Redesigning a nanobody against protein takeout

The starting design is a nanobody that sits against a helix of protein takeout, from Hemiptera, and reaches a neighbouring strand and loop. Every structure and binding effect described here is computed, not measured.

Target: MLPVRSSILFLCCAVISQVASAPNSPPAKLPKTFKRCKKLDPNLPDCLRTAVQGVIPEFVKGVPSLGVLPLDPLELKTLVIEQGDGPVSIKLDFKDLFIHGIASAVITSVTSNLKNYTINLTAELKKPIILDGMYNVHGKVLILPITGTGKCKLVLEGFRAKIGIKGKAITKNGIKYMEVQTFKFGLSTTKLRVKLENLFNGDKALGDNMNVFLNENWEDILKELQPGFEDSLSQAFLEISNRVFTKVPFDQIFLD

Starting nanobody: QVQLQESGGGLVQPGGSLRLSCAASGRLSDKYTMSWFRQAPGKEREFVAVASRDNSRSFYADSVQGRFTVSRDDAKNTVYLQMNSLKPEDTAVYYCAIWQPDEEKRARFYWGQGTQVTVSA

This is the structural model for those sequences.
Amino acid sequence: MLPVRSSILFLCCAVISQVASAPNSPPAKLPKTFKRCKKLDPNLPDCLRTAVQGVIPEFVKGVPSLGVLPLDPLELKTLVIEQGDGPVSIKLDFKDLFIHGIASAVITSVTSNLKNYTINLTAELKKPIILDGMYNVHGKVLILPITGTGKCKLVLEGFRAKIGIKGKAITKNGIKYMEVQTFKFGLSTTKLRVKLENLFNGDKALGDNMNVFLNENWEDILKELQPGFEDSLSQAFLEISNRVFTKVPFDQIFLD
Amino acid sequence: QVQLQESGGGLVQPGGSLRLSCAASGRLSDKYTMSWFRQAPGKEREFVAVASRDNSRSFYADSVQGRFTVSRDDAKNTVYLQMNSLKPEDTAVYYCAIWQPDEEKRARFYWGQGTQVTVSA
């Protein structure tokens, strides 16, 4: 059995199908609409907040030159959460999961220590985050068994995101890039609603009762599952962010 | 208000059998389910089996699959647990439980007082 916090093995299956890029490609360019900020700007936090806000419409549609797929809906081919101990003890596999609503993000702050390659960002979403796709679950939620395979829909209202990025400098052909080493994703929500189809092999009474239970106890359940969910998303976002940072020269993103 | 009364526990040798029953009374919804849980000394209460009303399906914990059979008599609002090939690790207090919506359509879990099952080596 793999460690509870090790989602890397499951993510490798989703990422392996994406290996194709030529290593000698010329440096990529940011979209022309991206505002560029000077490293020593006394108003750097406001500049970065505005710049990040301004690129969201571009990244929502995807940026093929950087290998960035659309961010709304954002497709995650697989996402695995495995929680071993405690009141929630489950293995939850999502497949072909789509995250809707990222386009409504309002960036509330961006701070940085660019000498240490550190960036921290907060955002609030104007619209709910909606996840839909396929799920497979097996285990225990509080004291109740849960098992099922089918369609799922999750709606998170009042969604807020907190992102911490830490990287290091790398050099390719004499050009400096930032390589993201850690991507910490944190979330909060004021309400989560879930619908899991085909629970208990389609038993209607058990499935309906479990869906009601999940929605009535969503806060306690999310509290238990949240670290695993955040870790899995952090790994996915680390890979996505490095598609930009390792292809666009650091001094193109942050000006002297 | 839901009341649950378990019966049928006792002492049995390994490899033996017992049949538990649980009668439910009070406010029972169209969509209630009846289930069995157990709690061994020093351990958390764990799921054993469930029988649903809608399509007469049953679902078992892995540890009892193939040895235990849950069944239901809807006319008497009674659930049974036939326990075969009993092992010492099956020793526990067995609880009957109902899942159903309350008047506000919130899922609620109602418990019986439990019946002791002891499998002596």

Numbering is sequential along each chain, with no antibody scheme; residues numbered above 121 are the target's. The nanobody's CDR3 lies along target helix residues L206 to E216, with W99 bridging to strand residue L144. CDR1 meets the helix around A205, CDR2 covers the loop around D203, and framework aromatics rest on I143 and P145.

1. What does K31S do in CDR1? Result: The predicted effect is positive, and this variant becomes the current lead. K31 made a backbone hydrogen bond to target N209, whereas serine only grazes A205 and N209. Elsewhere, F37 gains target L144 and F59 gains L206, while S52 loses its hydrogen bond to D203. The benefit may therefore be indirect.

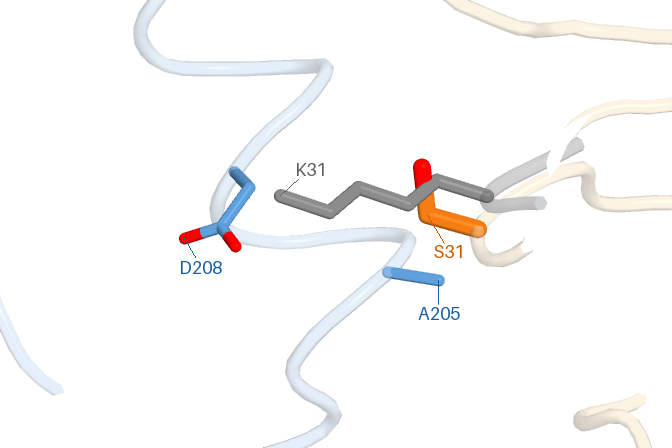
K31S near target A205 and D208, with the old side chain gray, the new one orange and target residues blue. These views use one predicted model apiece and draw its polar contacts as dashes; the text follows the consensus of the predictions, so the two can differ.

2. How does R106G fare in CDR3? Result: It ranks far lower and is dropped. Arginine only brushes target V212 and E216, yet with glycine the nanobody cannot be placed reliably. A positive charge near acidic E216 may matter, or glycine may leave the loop too flexible.

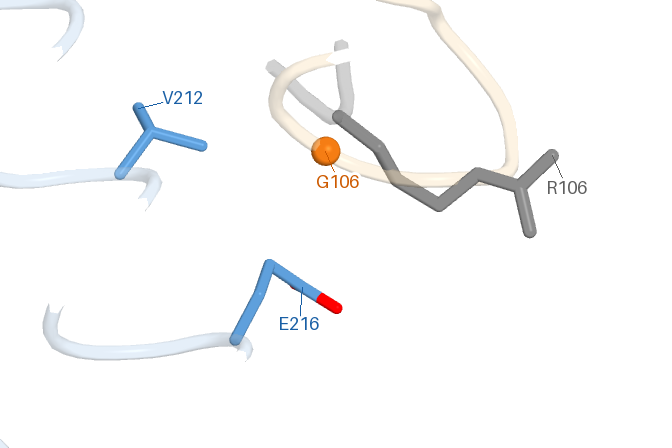
R106G beside target V212 and E216.

3. What follows from S31N+T33I+R108V+F109M? Result: The variant is inferior by the score, so the current lead stays. Beforehand, T33 rests on target A205 and L206, R108 forms a salt bridge with E216, and F109 covers L144. No dependable pose emerges afterwards. Valine cannot keep that salt bridge, but any of the substitutions could be responsible.

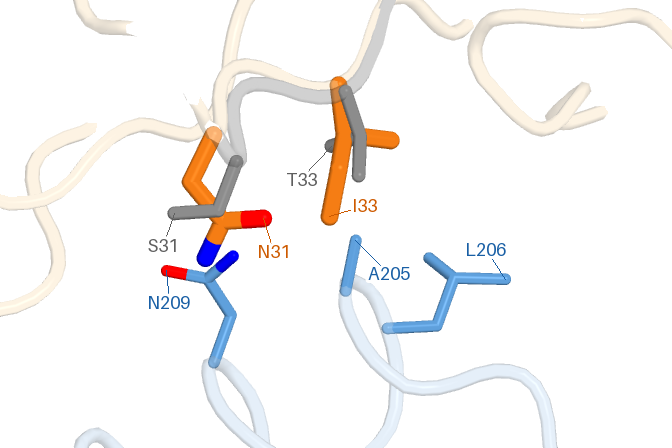
T33I+S31N with target A205, L206 and N209.

4. What about S56F+A107L, in CDR2 and CDR3? Result: The pair ranks far higher and is carried forward. Alanine touched target V212; leucine lies against N209 and F213 and keeps the backbone hydrogen bond to E216. F109 also reaches F213, while position 56 has no lasting contact before or after. Fuller hydrophobic packing on the helix is a plausible cause, although this step isolates neither substitution.

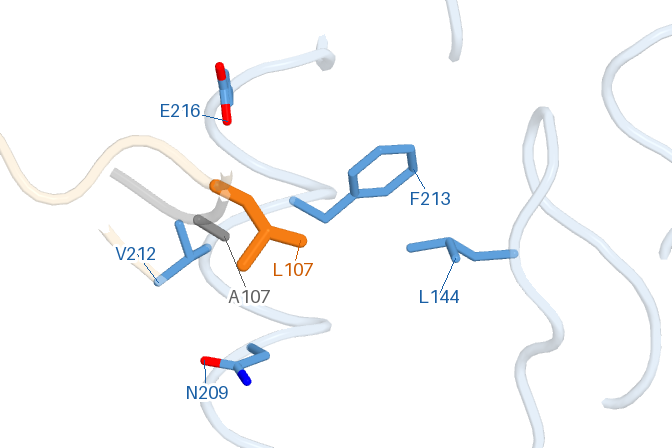
A107L among target L144, N209, V212, F213 and E216.

5. How does R106K+F109I compare? Result: The predicted effect is neutral, and the pair is not kept. Lysine meets target E216 as arginine did. Isoleucine retains L144 but gives up the ring's contacts with I143 and F213, suggesting that a smaller hydrophobic side chain suffices at 109.

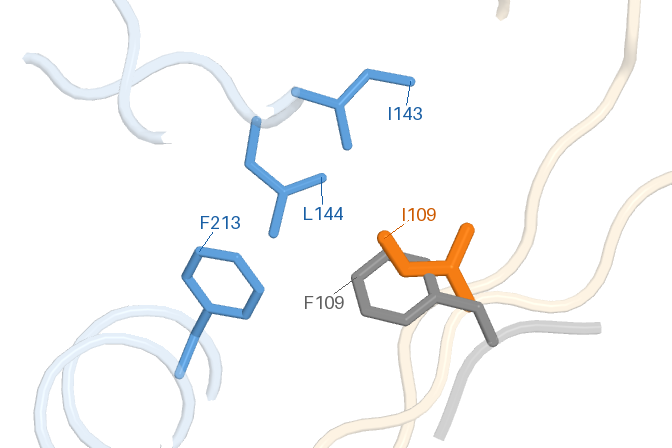
F109I beside target I143, L144 and F213.

6. What happens with S52G+K105E+R106K+L107A? Result: It is far inferior by the score and is set aside. Glycine removes the S52 hydrogen bond to target D203, positions 107 and 109 both lose F213, and W111 leaves I143. Position 105 skims V212 with either charge. Thinner packing on F213 may explain the fall, though the substitutions are not separated.

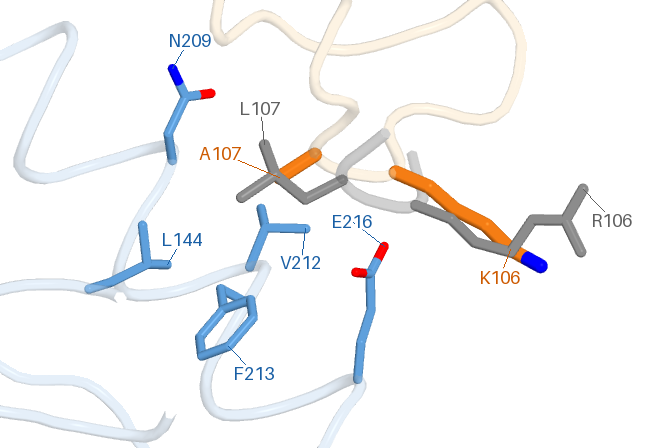
L107A+R106K with target N209, V212, F213 and E216.

7. What does R106K do alone? Result: It ranks about level with the current lead, which keeps arginine. Both side chains lie against target E216, so either long, positively charged residue appears to serve.

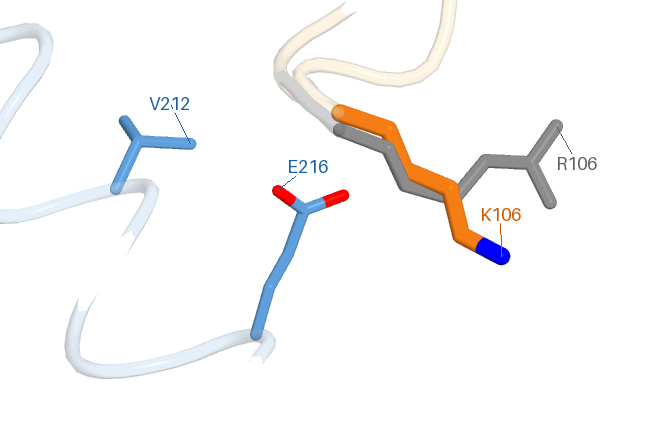
R106K next to target V212 and E216.

8. How does W99F+L107A fare in CDR3? Result: The predicted effect is strongly negative, and neither substitution is kept. W99 spans target L144, L206 and N209, and L107 covers N209 and F213; the variant has no trustworthy placement. Shrinking both side chains probably hollows out the hydrophobic centre of the interface.

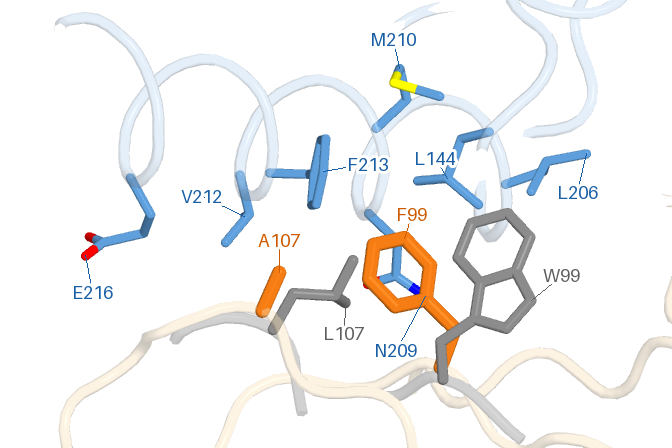
W99F+L107A among target L144, L206, N209 and F213.

9. What comes of Y32H in CDR1? Result: The ranking is essentially unchanged, and tyrosine stays. Neither ring contacts the target consistently, which may explain the tolerance. R53 gains a backbone hydrogen bond to target D203 without evident benefit.

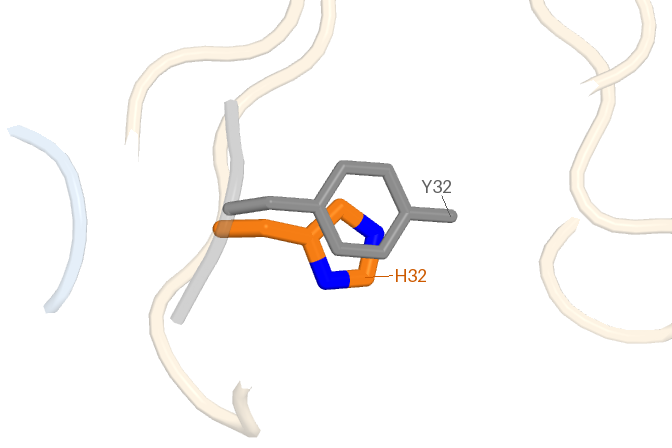
Y32H, with no target residue close enough to draw.

10. What is the effect of F109W? Result: The design ranks far lower and is discarded. Phenylalanine fits against target I143, L144 and F213, whereas tryptophan leaves the pose uncertain. Since isoleucine is tolerated in step 5, the double ring is probably too bulky for this space.

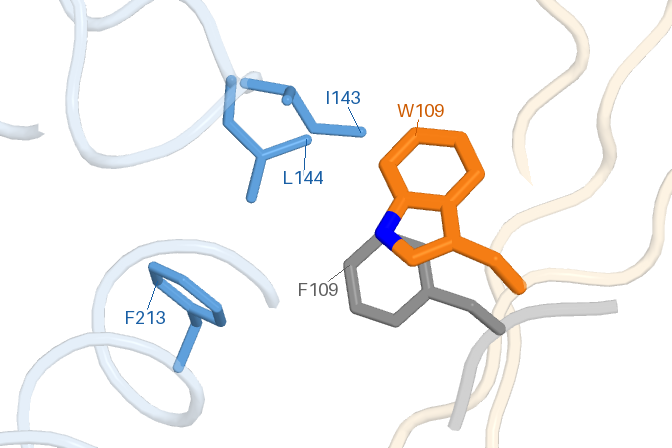
F109W beside target I143, L144 and F213.

11. Where does S31E+T33E+W99R+K105Y land? Result: It is far inferior by the score, leaving the current lead in place. T33 and W99 both touch target L206, and their replacements come with no reliable pose. Burying charges against that leucine is likely costly, though the other substitutions may contribute.

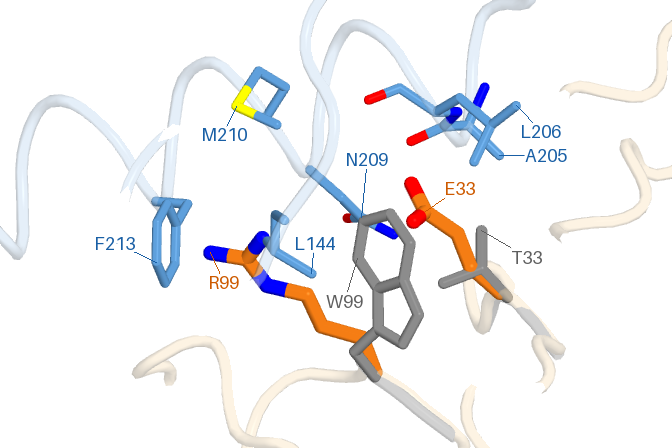
W99R+T33E laid onto the earlier design's pose, near target L144, A205, L206 and N209.

12. And S31I+W99D? Result: The predicted effect is strongly negative, so the pair is dropped. S31 had a backbone hydrogen bond to target N209, and W99 bridged strand and helix; the new arrangement is unresolved. Short, charged aspartate seems a poor match for target L144 and L206, although it is not tested alone.

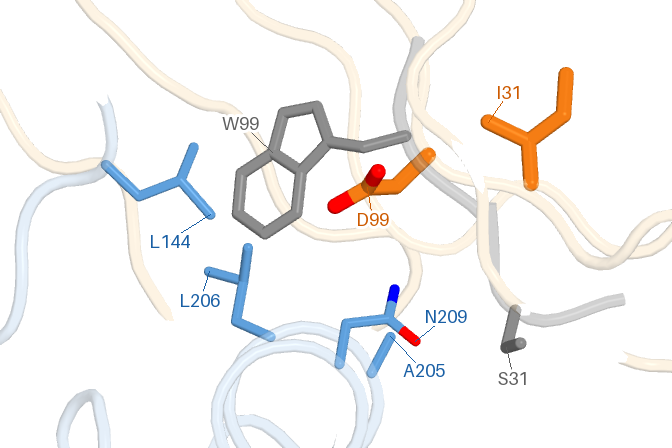
W99D+S31I overlaid on the earlier design's pose, with target L144, A205, L206 and N209.

13. What does S31I+R57E+F59W+R106T bring? Result: It ranks far lower and is not retained. In the current lead, R57 hydrogen-bonds to the backbone of target N201, F59 sits on T147, F200 and L206, and R106 meets E216. The variant cannot be positioned with confidence. Crowding at 59, an acid near D203, or lost charge beside E216 could each play a part.

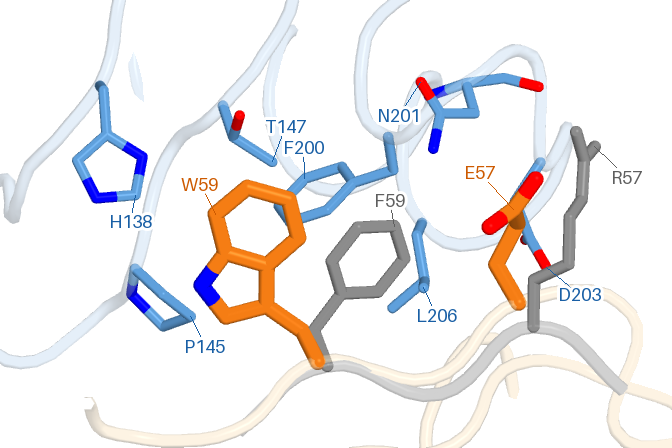
F59W+R57E placed on the earlier design's pose, near target T147, F200, N201, D203 and L206.

14. How does P101Y+R106G compare? Result: The predicted effect is negative, and the current lead stands. Proline grazed target N209, tyrosine finds no stable partner, and glycine keeps only a trace of the E216 contact. This echoes step 2, though the share due to tyrosine is unknown.

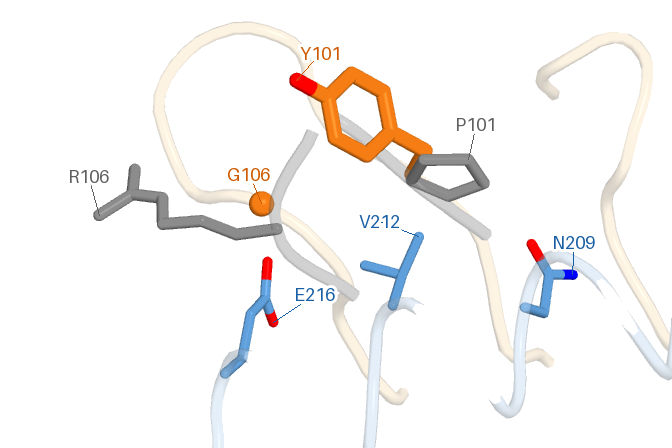
R106G+P101Y with target N209, V212 and E216.

15. What happens with S52G+R57G+P101I+F109I? Result: It is superior by the score and becomes the current lead. I101 lies across target D208, N209 and V212, where proline hardly reached the helix. The glycines give up hydrogen bonds to D203 and N201, but F56 settles on G202 and D203, and R53 gains a backbone hydrogen bond to D203. I109 keeps L144. Added helix coverage and a resettled CDR2 may both help; no substitution can be credited alone.

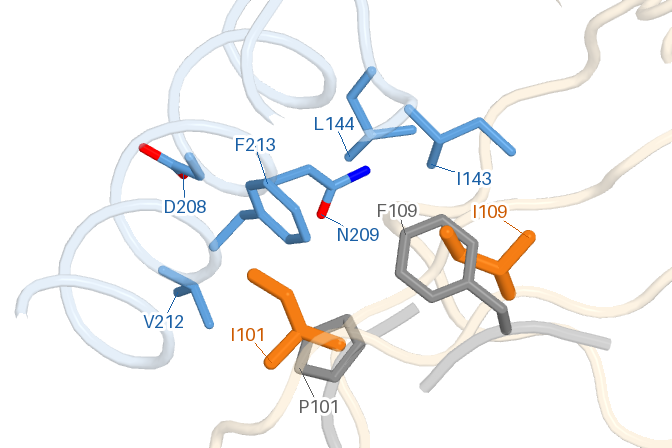
F109I+P101I among target L144, D208, N209, V212 and F213.

The best design overall is that of step 15, carrying K31S+S52G+S56F+R57G+P101I+A107L+F109I. It ranks far higher than the start, and its interface is predicted with confidence.

Final nanobody: QVQLQESGGGLVQPGGSLRLSCAASGRLSDSYTMSWFRQAPGKEREFVAVAGRDNFGSFYADSVQGRFTVSRDDAKNTVYLQMNSLKPEDTAVYYCAIWQIDEEKRLRIYWGQGTQVTVSA

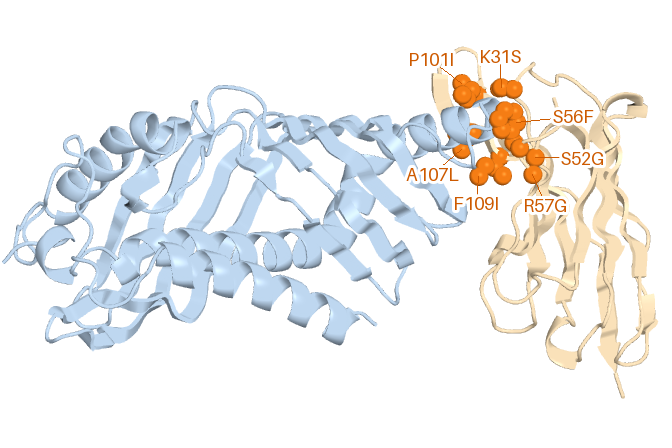
The whole final complex, target pale blue and nanobody pale orange, with side chains that differ from the start as orange spheres.

What does this target want from a binder? The predictions favor hydrophobic cover over its helix and strand: tryptophan at 99, isoleucine at 101, leucine at 107, and isoleucine or phenylalanine at 109, though most of this evidence comes from combined substitutions. They also favor arginine or lysine at 106, beside target E216, and serine over lysine at 31. Around this centre, T33, V50 and F59 cover target L206, F56 rests on the loop, and F37, F47 and W111 hold I143 and P145. The predictions argue against glycine at 106 and tryptophan at 109, each tested alone, and against combinations that shrink 99 or 107 or put charges at 33 and 99.